A binder for this site on the AraC effector-binding domain-containing protein faced a mixed chemical problem: a proline-rich loop with exposed backbone groups, a helix bearing aromatic and charged side chains, and an acidic loop near an arginine.

Target sequence: MDVKIVDFPPTTVAYQRYTGPFGPAIADFWDKVFNPWREQHGLGKRVTYGIGLDDPHSTPPEQCRYDACVEVAADYVAPAPASVTTLPGGRYAVARFRGQPQDIVKVWQEFYAKVLPAMGLEPRPAACFERYDAEYVEEEGGVFECDLFAPVN

Starting 88-residue minibinder: QSLEELKQELKDYIEKNKKDFEALEKKGLGGPEEDVTQDEQAALFQMLIIGNIVADYIEAGEEEDEELKKIIIFFINFLKQVIEKIKQ

Structure prediction before any mutation:
């Protein structure tokens, strides 16, 4: 795993929250809810973020939360049902992920359990998230590609 | 510090702060969304992921002691920061 340390600026996002089982339904939420909403409001071709808020191994499936986010201007006023928040600025360890959707949980686990400790990095208690380039297009065969952002001290 | 001393330190720290960790988990599972900040949700999520990973490594007993020590130290330091953030 190739890791970079970046100084991430505070970043304003508009987001919608999915609640329910993690897995294919999150892809459906992007495709059928969040992406159409973004396009309707002139927010296409922007950096997007995915934030899992619950661990699906220890949280009842119907209670798991995930935020689909799009980068917006700091003074953006989101039309319902979207909300606005700020992803914290600061120091992050960043690794590129490319693979199948079922692989990303294990890669996050390896990142936190093996990679960060081996580098002598200390996790900072703030959101970890996936970042998708503004021009990102999902590849055939279900392979996707993103940056994994882990907050560190 | 021995591996067994580090394991005991982790266990003691979790028990000492049990009410604070339980309160944070309850905010994430049952409270209204406006009662839970994004930072608190992220801390709970990371704590659950890291805790599961550390528990699996400890239970398996297959990792070398020096690597397992690094993982346990990493998790203790993380939990201390979570407690500091909750109390701010």
């Amino acid at each position: 795993m190739d890791v970079k340390i970046v100084d991430f600026p505070p970043t304003t996002v508009a987001y919608q929250r999915y609640t329910g089982p993690f897995g294919p339904a999150i892809a459906d939420f992007w495709d059928k809810v969040f992406n159409p909403w973004r396009e309707q409001h002139g927010l296409g071709k922007r950096v997007t973020y995915g934030i899992g808020l619950d661990d699906p191994h220890s949280t009842p499936p119907e209670q798991c939360r995930y935020d689909a986010c799009v980068e917006v201007a700091a003074d953006y006023v989101a039309p319902a049902p979207a909300s606005v928040t700020t992803l914290p600025g600061g120091r992050y360890a960043v690794a590129r992920f490319r693979g199948q959707p079922q692989d990303i949980v294990k890669v996050w686990q390896e990142f936190y359990a093996k990679v960060l400790p081996a580098m002598g990095l200390e996790p900072r208690p703030a959101a970890c998230f996936e970042r998708y380039d503004a021009e990102y297009v999902e590849e055939e065969g279900g392979v996707f590609e993103c940056d994994l952002f882990a907050p560190v001290n | 510090q021995s591996l067994e001393e580090l394991k005991q330190e982790l266990k003691d720290y979790i028990e000492k702060n049990k009410k604070d960790f339980e309160a944070l988990e309850k905010k994430g599972l049952g409270g209204p969304e406006e009662d839970v900040t994004q930072d608190e949700q992220a801390a709970l999520f990371q704590m659950l992921i890291i805790g599961n990973i550390v528990a699996d490594y400890i239970e398996a007993g297959e990792e070398e002691d020096e690597e397992l020590k690094k993982i346990i130290i990493f998790f203790i330091n993380f939990l201390k920061q979570v407690i500091e953030k909750i109390k701010q």

All structures and binding outcomes described here were computed, and none was measured in an experiment.

## Mutant 1

Three substitutions came together: I to V at position 49, N to S at 77 and Q to F at 81. Binder I49 had grazed target D55 and Q109, and N77 had grazed E122. Binder Q81 had rested on P125 and hydrogen-bonded to N153 and the P123 backbone.

The modelled interface deteriorated, so the starting design stayed. No reliable pose emerged. Phenylalanine could not have made glutamine's hydrogen bonds, but the blame could not be assigned to one substitution.

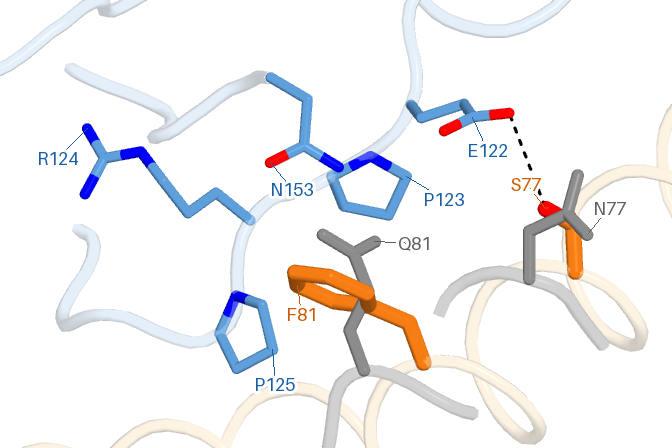
Q to F at 81 and N to S at 77, with old side chains gray, new ones orange, and target E122, P123, P125 and N153 blue. The close-ups each come from a single predicted structure, whose polar contacts are dashed; the text counts only contacts that most of the models share.

## Mutant 2

On the binder's third helix, F to N at position 74 replaced a ring that had lain against target Y112, L116, P117, L121, E122 and P123.

The modelled interface improved greatly, making this the best design so far. Asparagine kept the P117 contact and hydrogen-bonded to the L121 backbone, while binder I49 gained contacts with target Q109 and Y112. A compact polar group probably suited this exposed backbone better than a bulky ring, and may have let the neighbouring helix settle.

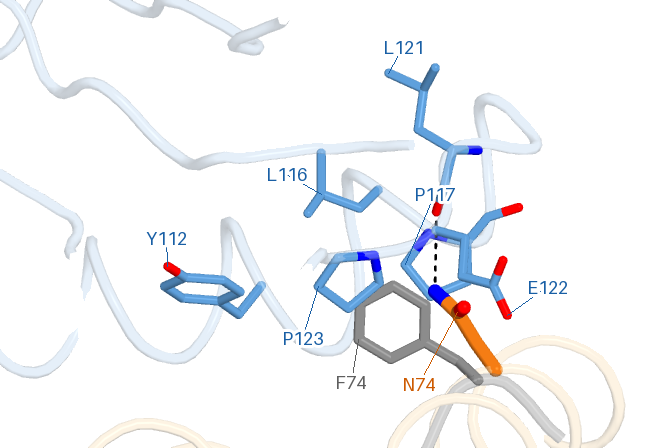
F to N at 74, with target Y112, P117, L121 and P123.

## Mutant 3

I to G at position 53 removed a second-helix side chain that had touched target Q109 and E110.

This improved the modelled interface, and G53 was carried forward with N74. Glycine only skimmed target Q109 and A113, but binder I50 reached P123, and binder I49 traded its recent gains for packing against W108 and Q109. Glycine usually costs helix stability, so the benefit plausibly came from making room for its neighbours.

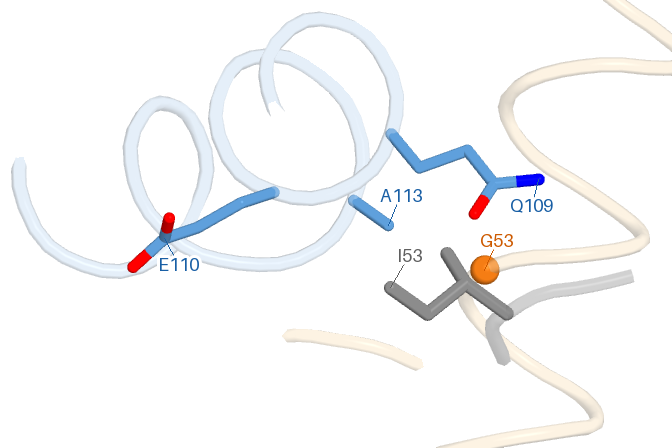
I to G at 53, with target Q109, E110 and A113.

## Mutant 4

E to D at position 63 shortened a binder loop residue that had both leaned on target K114 and formed a salt bridge with it.

The modelled interface was essentially unchanged, and E63 stayed. Aspartate kept the salt bridge without the packing, suggesting that the extra methylene mattered little.

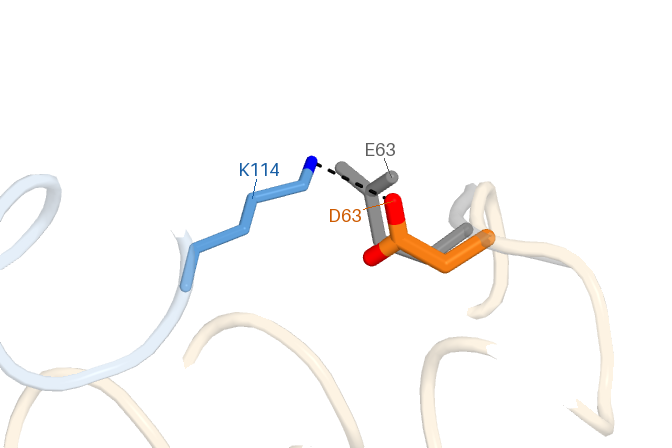
E to D at 63, beside target K114.

## Mutant 5

Next came Q to R at position 41, where the second-helix glutamine had only brushed target L53 and R65.

With the modelled interface about level, the substitution was dropped. Arginine lay against L53 but brought its positive charge near R65, so packing and repulsion may have cancelled.

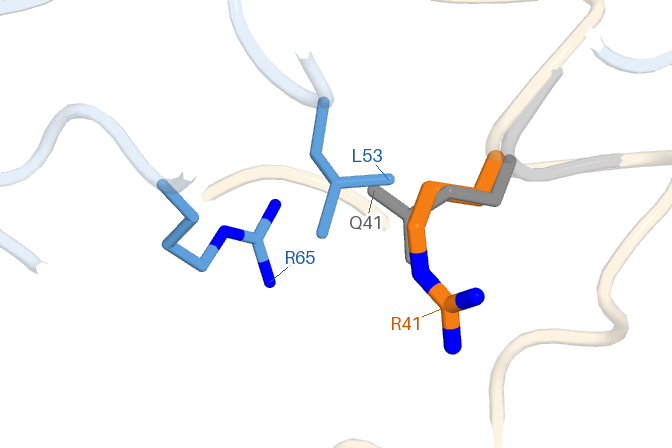
Q to R at 41, with target L53 and R65.

## Mutant 6

Y to K at position 57 replaced a second-helix ring that had rested on target A113 and K114.

The modelled interface held steady, and Y57 remained. Lysine formed a salt bridge with target E110 while lying against the like-charged K114, probably another even trade.

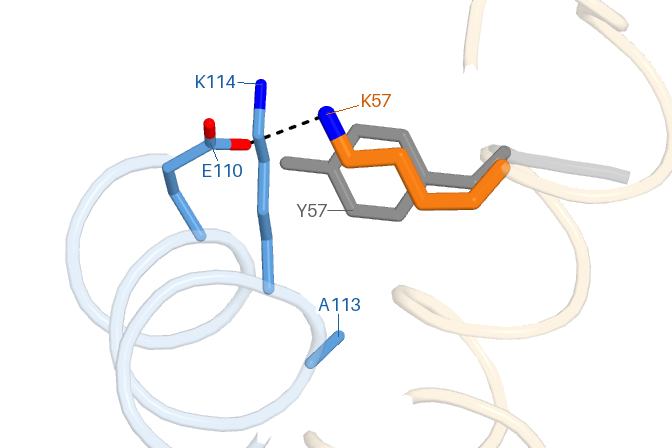
Y to K at 57, with target E110, A113 and K114.

## Mutant 7

N to W at position 74 exchanged the asparagine that had touched target P117 and hydrogen-bonded to the L121 backbone.

The modelled interface deteriorated, and N74 was retained. Tryptophan also bonded to L121 and contacted L116, P117 and P123, so that bond alone could not explain asparagine's advantage. Binder Q46 lost its hydrogen bond to target Y112, and binder I49 lost W108. As with phenylalanine, bulk here seemed to disturb the seating of the second helix.

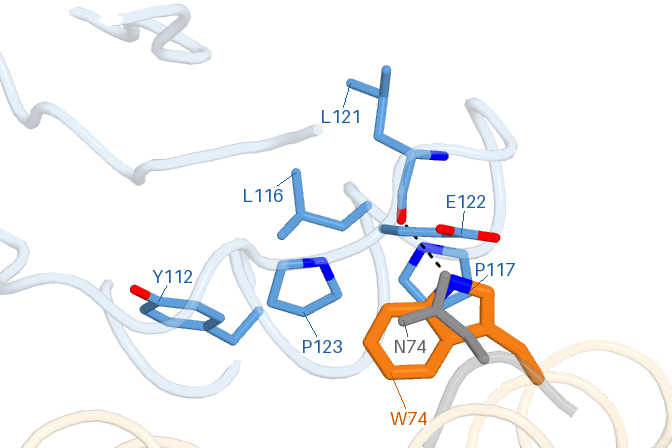
N to W at 74, with target L116, P117, L121 and P123.

## Mutant 8

In the first helix, G to E at position 28 added a side chain where the binder's backbone had hydrogen-bonded to target R65.

No real change in the modelled interface followed, so G28 stayed. Glutamate paired with R65 but also approached target D54, whose negative charge may have offset the salt bridge.

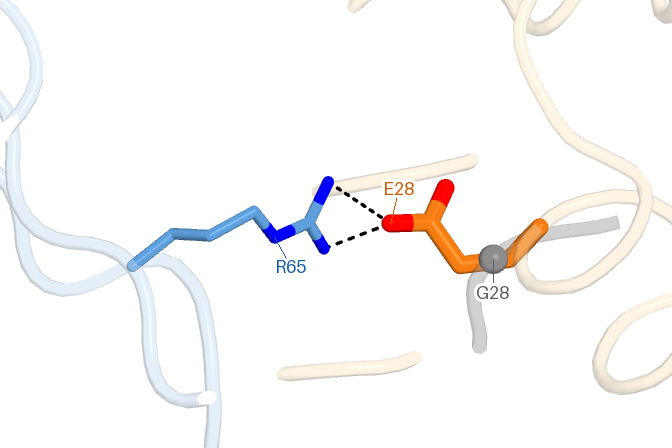
G to E at 28, beside target R65.

## Mutant 9

The second helix received A to I at position 42, Q to D at 46 and I to Y at 49. Binder A42 had sat on target A126 and A127, and I49 on D55, W108 and Q109. Binder Q46 had touched P125 and hydrogen-bonded to Y112 and the backbones of R124 and A126.

The modelled interface deteriorated sharply, and all three were discarded. Binder I42 kept alanine's partners and Y49 swapped target Q109 for Y112, but D46 retained only the bond to A126. Aspartate was probably too short to bridge the target's helix and loop, although added bulk at the other positions could also have contributed.

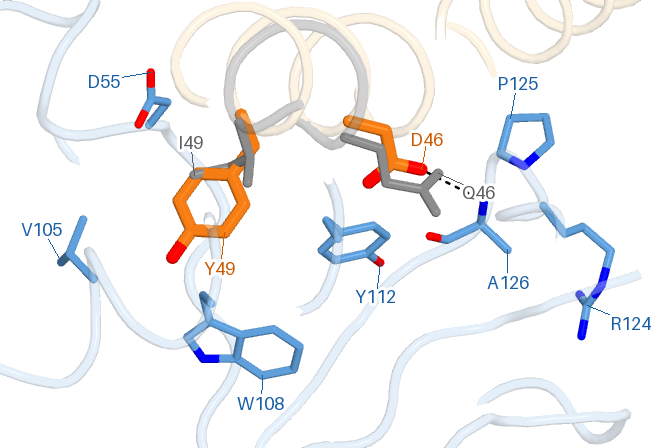
I to Y at 49 and Q to D at 46, with target D55, W108, Y112, R124 and A126.

## Mutant 10

E to A at position 33 trimmed a binder loop glutamate that had formed a salt bridge with target R65.

The modelled interface neither improved nor deteriorated appreciably, and E33 stayed. Alanine made no lasting contact, suggesting that the bridge had been worth little, as is common for charge pairs exposed to water.

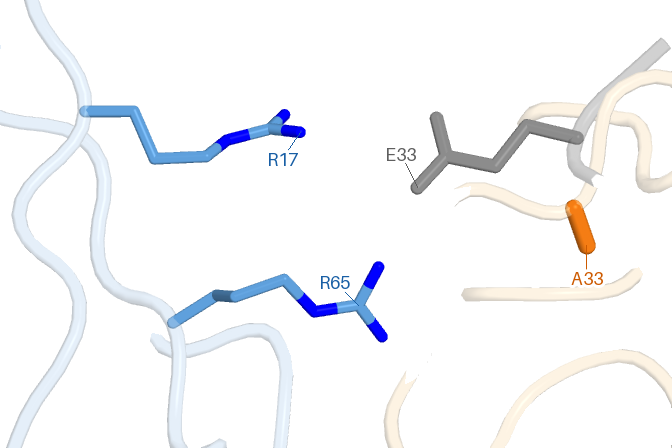
E to A at 33, with target R17 and R65.

## Mutant 11

Each helix took one substitution: L to S at position 29, D to E at 56 and K to V at 70. Binder L29 had grazed target D54 and T59, D56 had paired with K106, and K70 had rested on P117.

The modelled interface came out much the same, and none was kept. Serine only brushed target R65, while glutamate preserved the K106 salt bridge and valine the P117 contact, which probably explained the indifference.

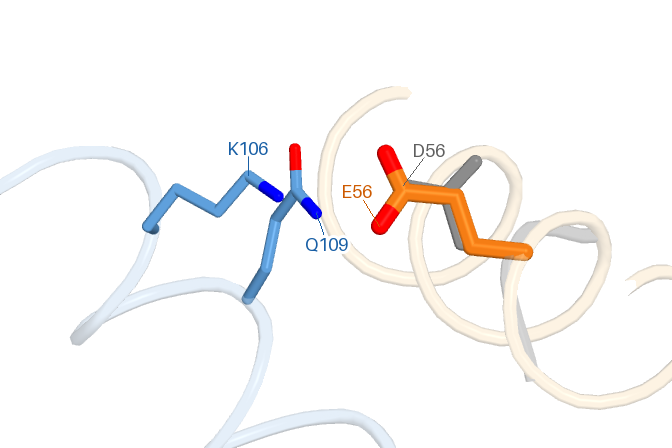
D to E at 56, with target K106 and Q109.

## Mutant 12

This mutant combined A to E at position 42, D to T at 56 and I to V at 71. The old residues had, respectively, sat on target A126 and A127, paired with K106, and contacted A113 and K114.

The result was a large deterioration of the modelled interface, and the set was dropped. Binder E42 added a hydrogen bond to the target's A127 backbone, but T56 lost the salt bridge and V71 made only glancing contacts. Partly burying a carboxylate, losing a charge pair and loosening the packing were all plausible causes.

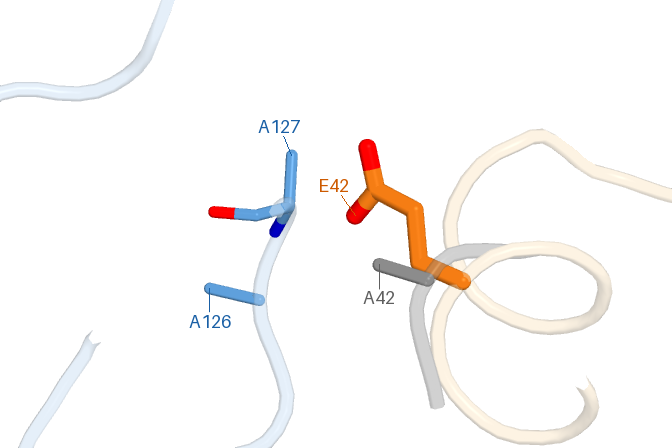
A to E at 42, with target A126 and A127.

## Mutant 13

N to D at position 52 altered a second-helix amide that had hydrogen-bonded to target D55 and S58.

Little changed in the modelled interface, and N52 remained. Aspartate lost both bonds and placed its charge near D55. The contacts did not explain why this was tolerated.

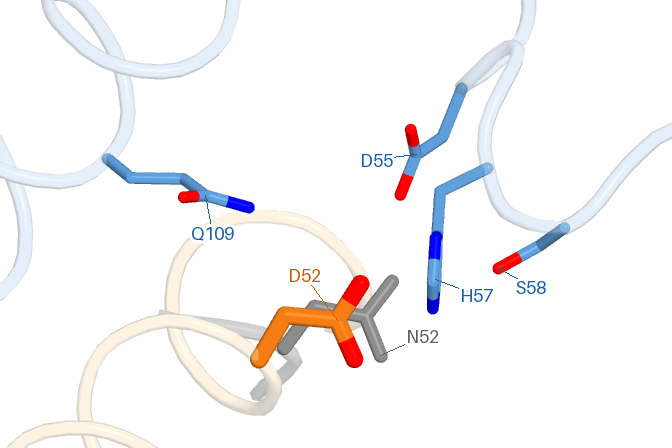
N to D at 52, with target D55, H57, S58 and Q109.

## Mutant 14

The substitutions were D to Q at position 39, I to M at 71 and K to V at 85. On the second helix, binder D39 had skimmed target P125 and A126. On the third, I71 had contacted target A113 and K114, and K85 had lain on P125.

The modelled interface improved, and all three entered the best design so far. Binder Q39 hydrogen-bonded to the target's P125 backbone, M71 kept K114, and V85 kept P125. Binder I49 also regained target Y112. The new bond or the removal of two charges beside a proline may have helped, but no substitution was tested alone.

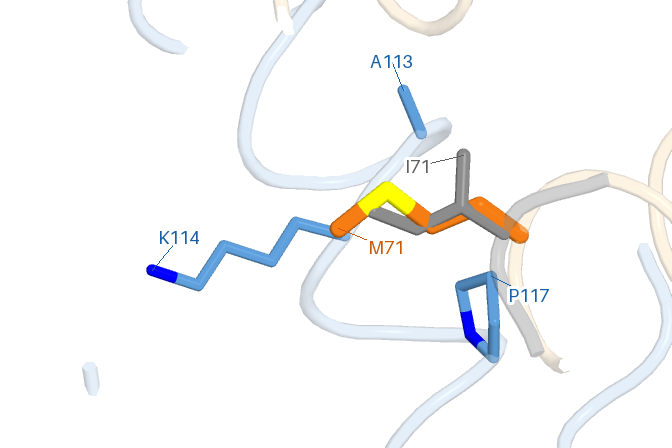
I to M at 71, with target A113, K114 and P117.

## Mutant 15

Q to M at position 46 came with N to D at 52 and G to Y at 53. Binder Q46 had hydrogen-bonded to target Y112 and the R124 and A126 backbones, N52 had bonded to D55, and G53 had grazed Q109 and A113.

Against the best design so far, the modelled interface deteriorated, and nothing was carried forward. Methionine lay against target Y112 and P123 through P125 without hydrogen bonds. Aspartate bonded to Q109, and tyrosine spread across Q109, E110, A113 and K114. Since binder D52 alone had been tolerated earlier, the likelier causes were the missing amide at 46 and renewed bulk at 53.

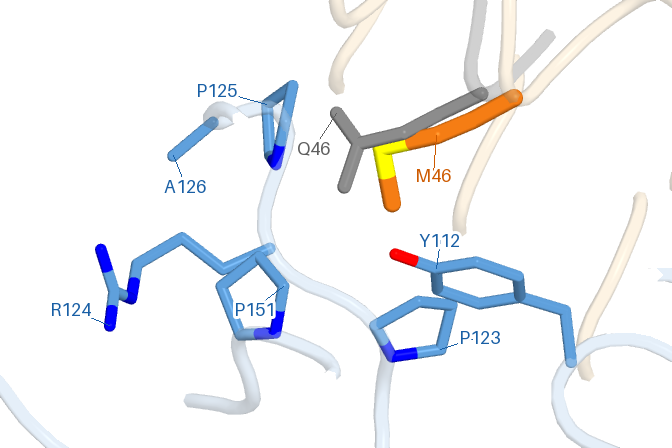
Q to M at 46, with target Y112, P123, R124, P125 and A126.

## Mutant 16

Three acids were introduced: A to D at position 23, Q to E at 39 and L to D at 48. Binder A23, in the first helix, had lacked a stable partner, Q39 had bonded to the target's P125 backbone, and L48 had touched D55 and S58.

The modelled interface was about as good as before, and the set was left out. Binder D23 stayed unengaged, E39 only brushed target P125, and D48 hydrogen-bonded to S58, perhaps compensating for the lost contacts.

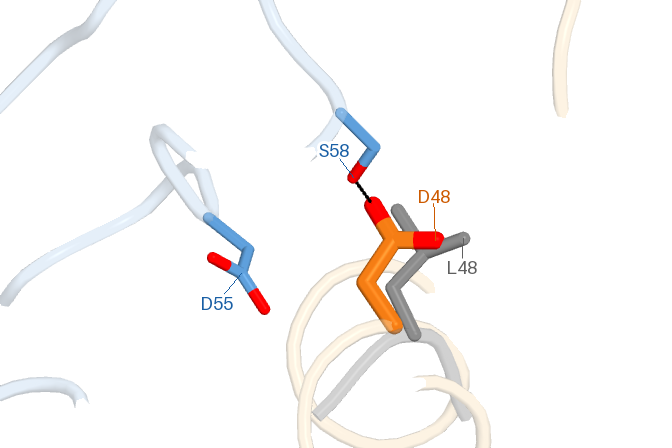
L to D at 48, with target D55 and S58.

## What the predictions favored

The best design overall was mutant 14, whose binder residues Q39, G53, M71, N74 and V85 differed from the start. Its modelled interface was greatly improved and confidently predicted.

Final sequence: QSLEELKQELKDYIEKNKKDFEALEKKGLGGPEEDVTQQEQAALFQMLIIGNGVADYIEAGEEEDEELKKMIINFINFLKQVIEVIKQ

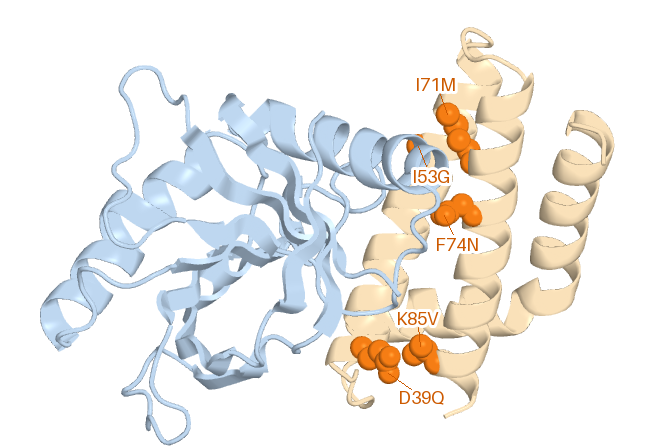
The final complex, with the target pale blue, the binder pale orange and side chains differing from the start as orange spheres.

The predictions favored an interface centred on the binder's second helix. There, aromatic F45 lay on target G52, D54 and C128, the Q46 amide linked target Y112 to the loop backbone, and aliphatic I49 and I50 covered target W108, Y112 and P123. From the third helix, binder F78 and Q81 met the proline-rich loop with packing and hydrogen bonds. These roles were inferred from contacts and combined mutants, and F45, I50 and F78 were never varied.

The clearest predicted preferences were a small polar side chain at binder position 74 and glycine over isoleucine at 53. More tentatively, the predictions favored alanine at 42, glutamine at 46 and 81, isoleucine at 49 and an acid at 56. New salt bridges beside like charges brought no predicted gain. The changes to avoid were large aromatics at 74 and, less certainly, trading hydrogen bonds to the target's loop backbone for hydrophobic bulk.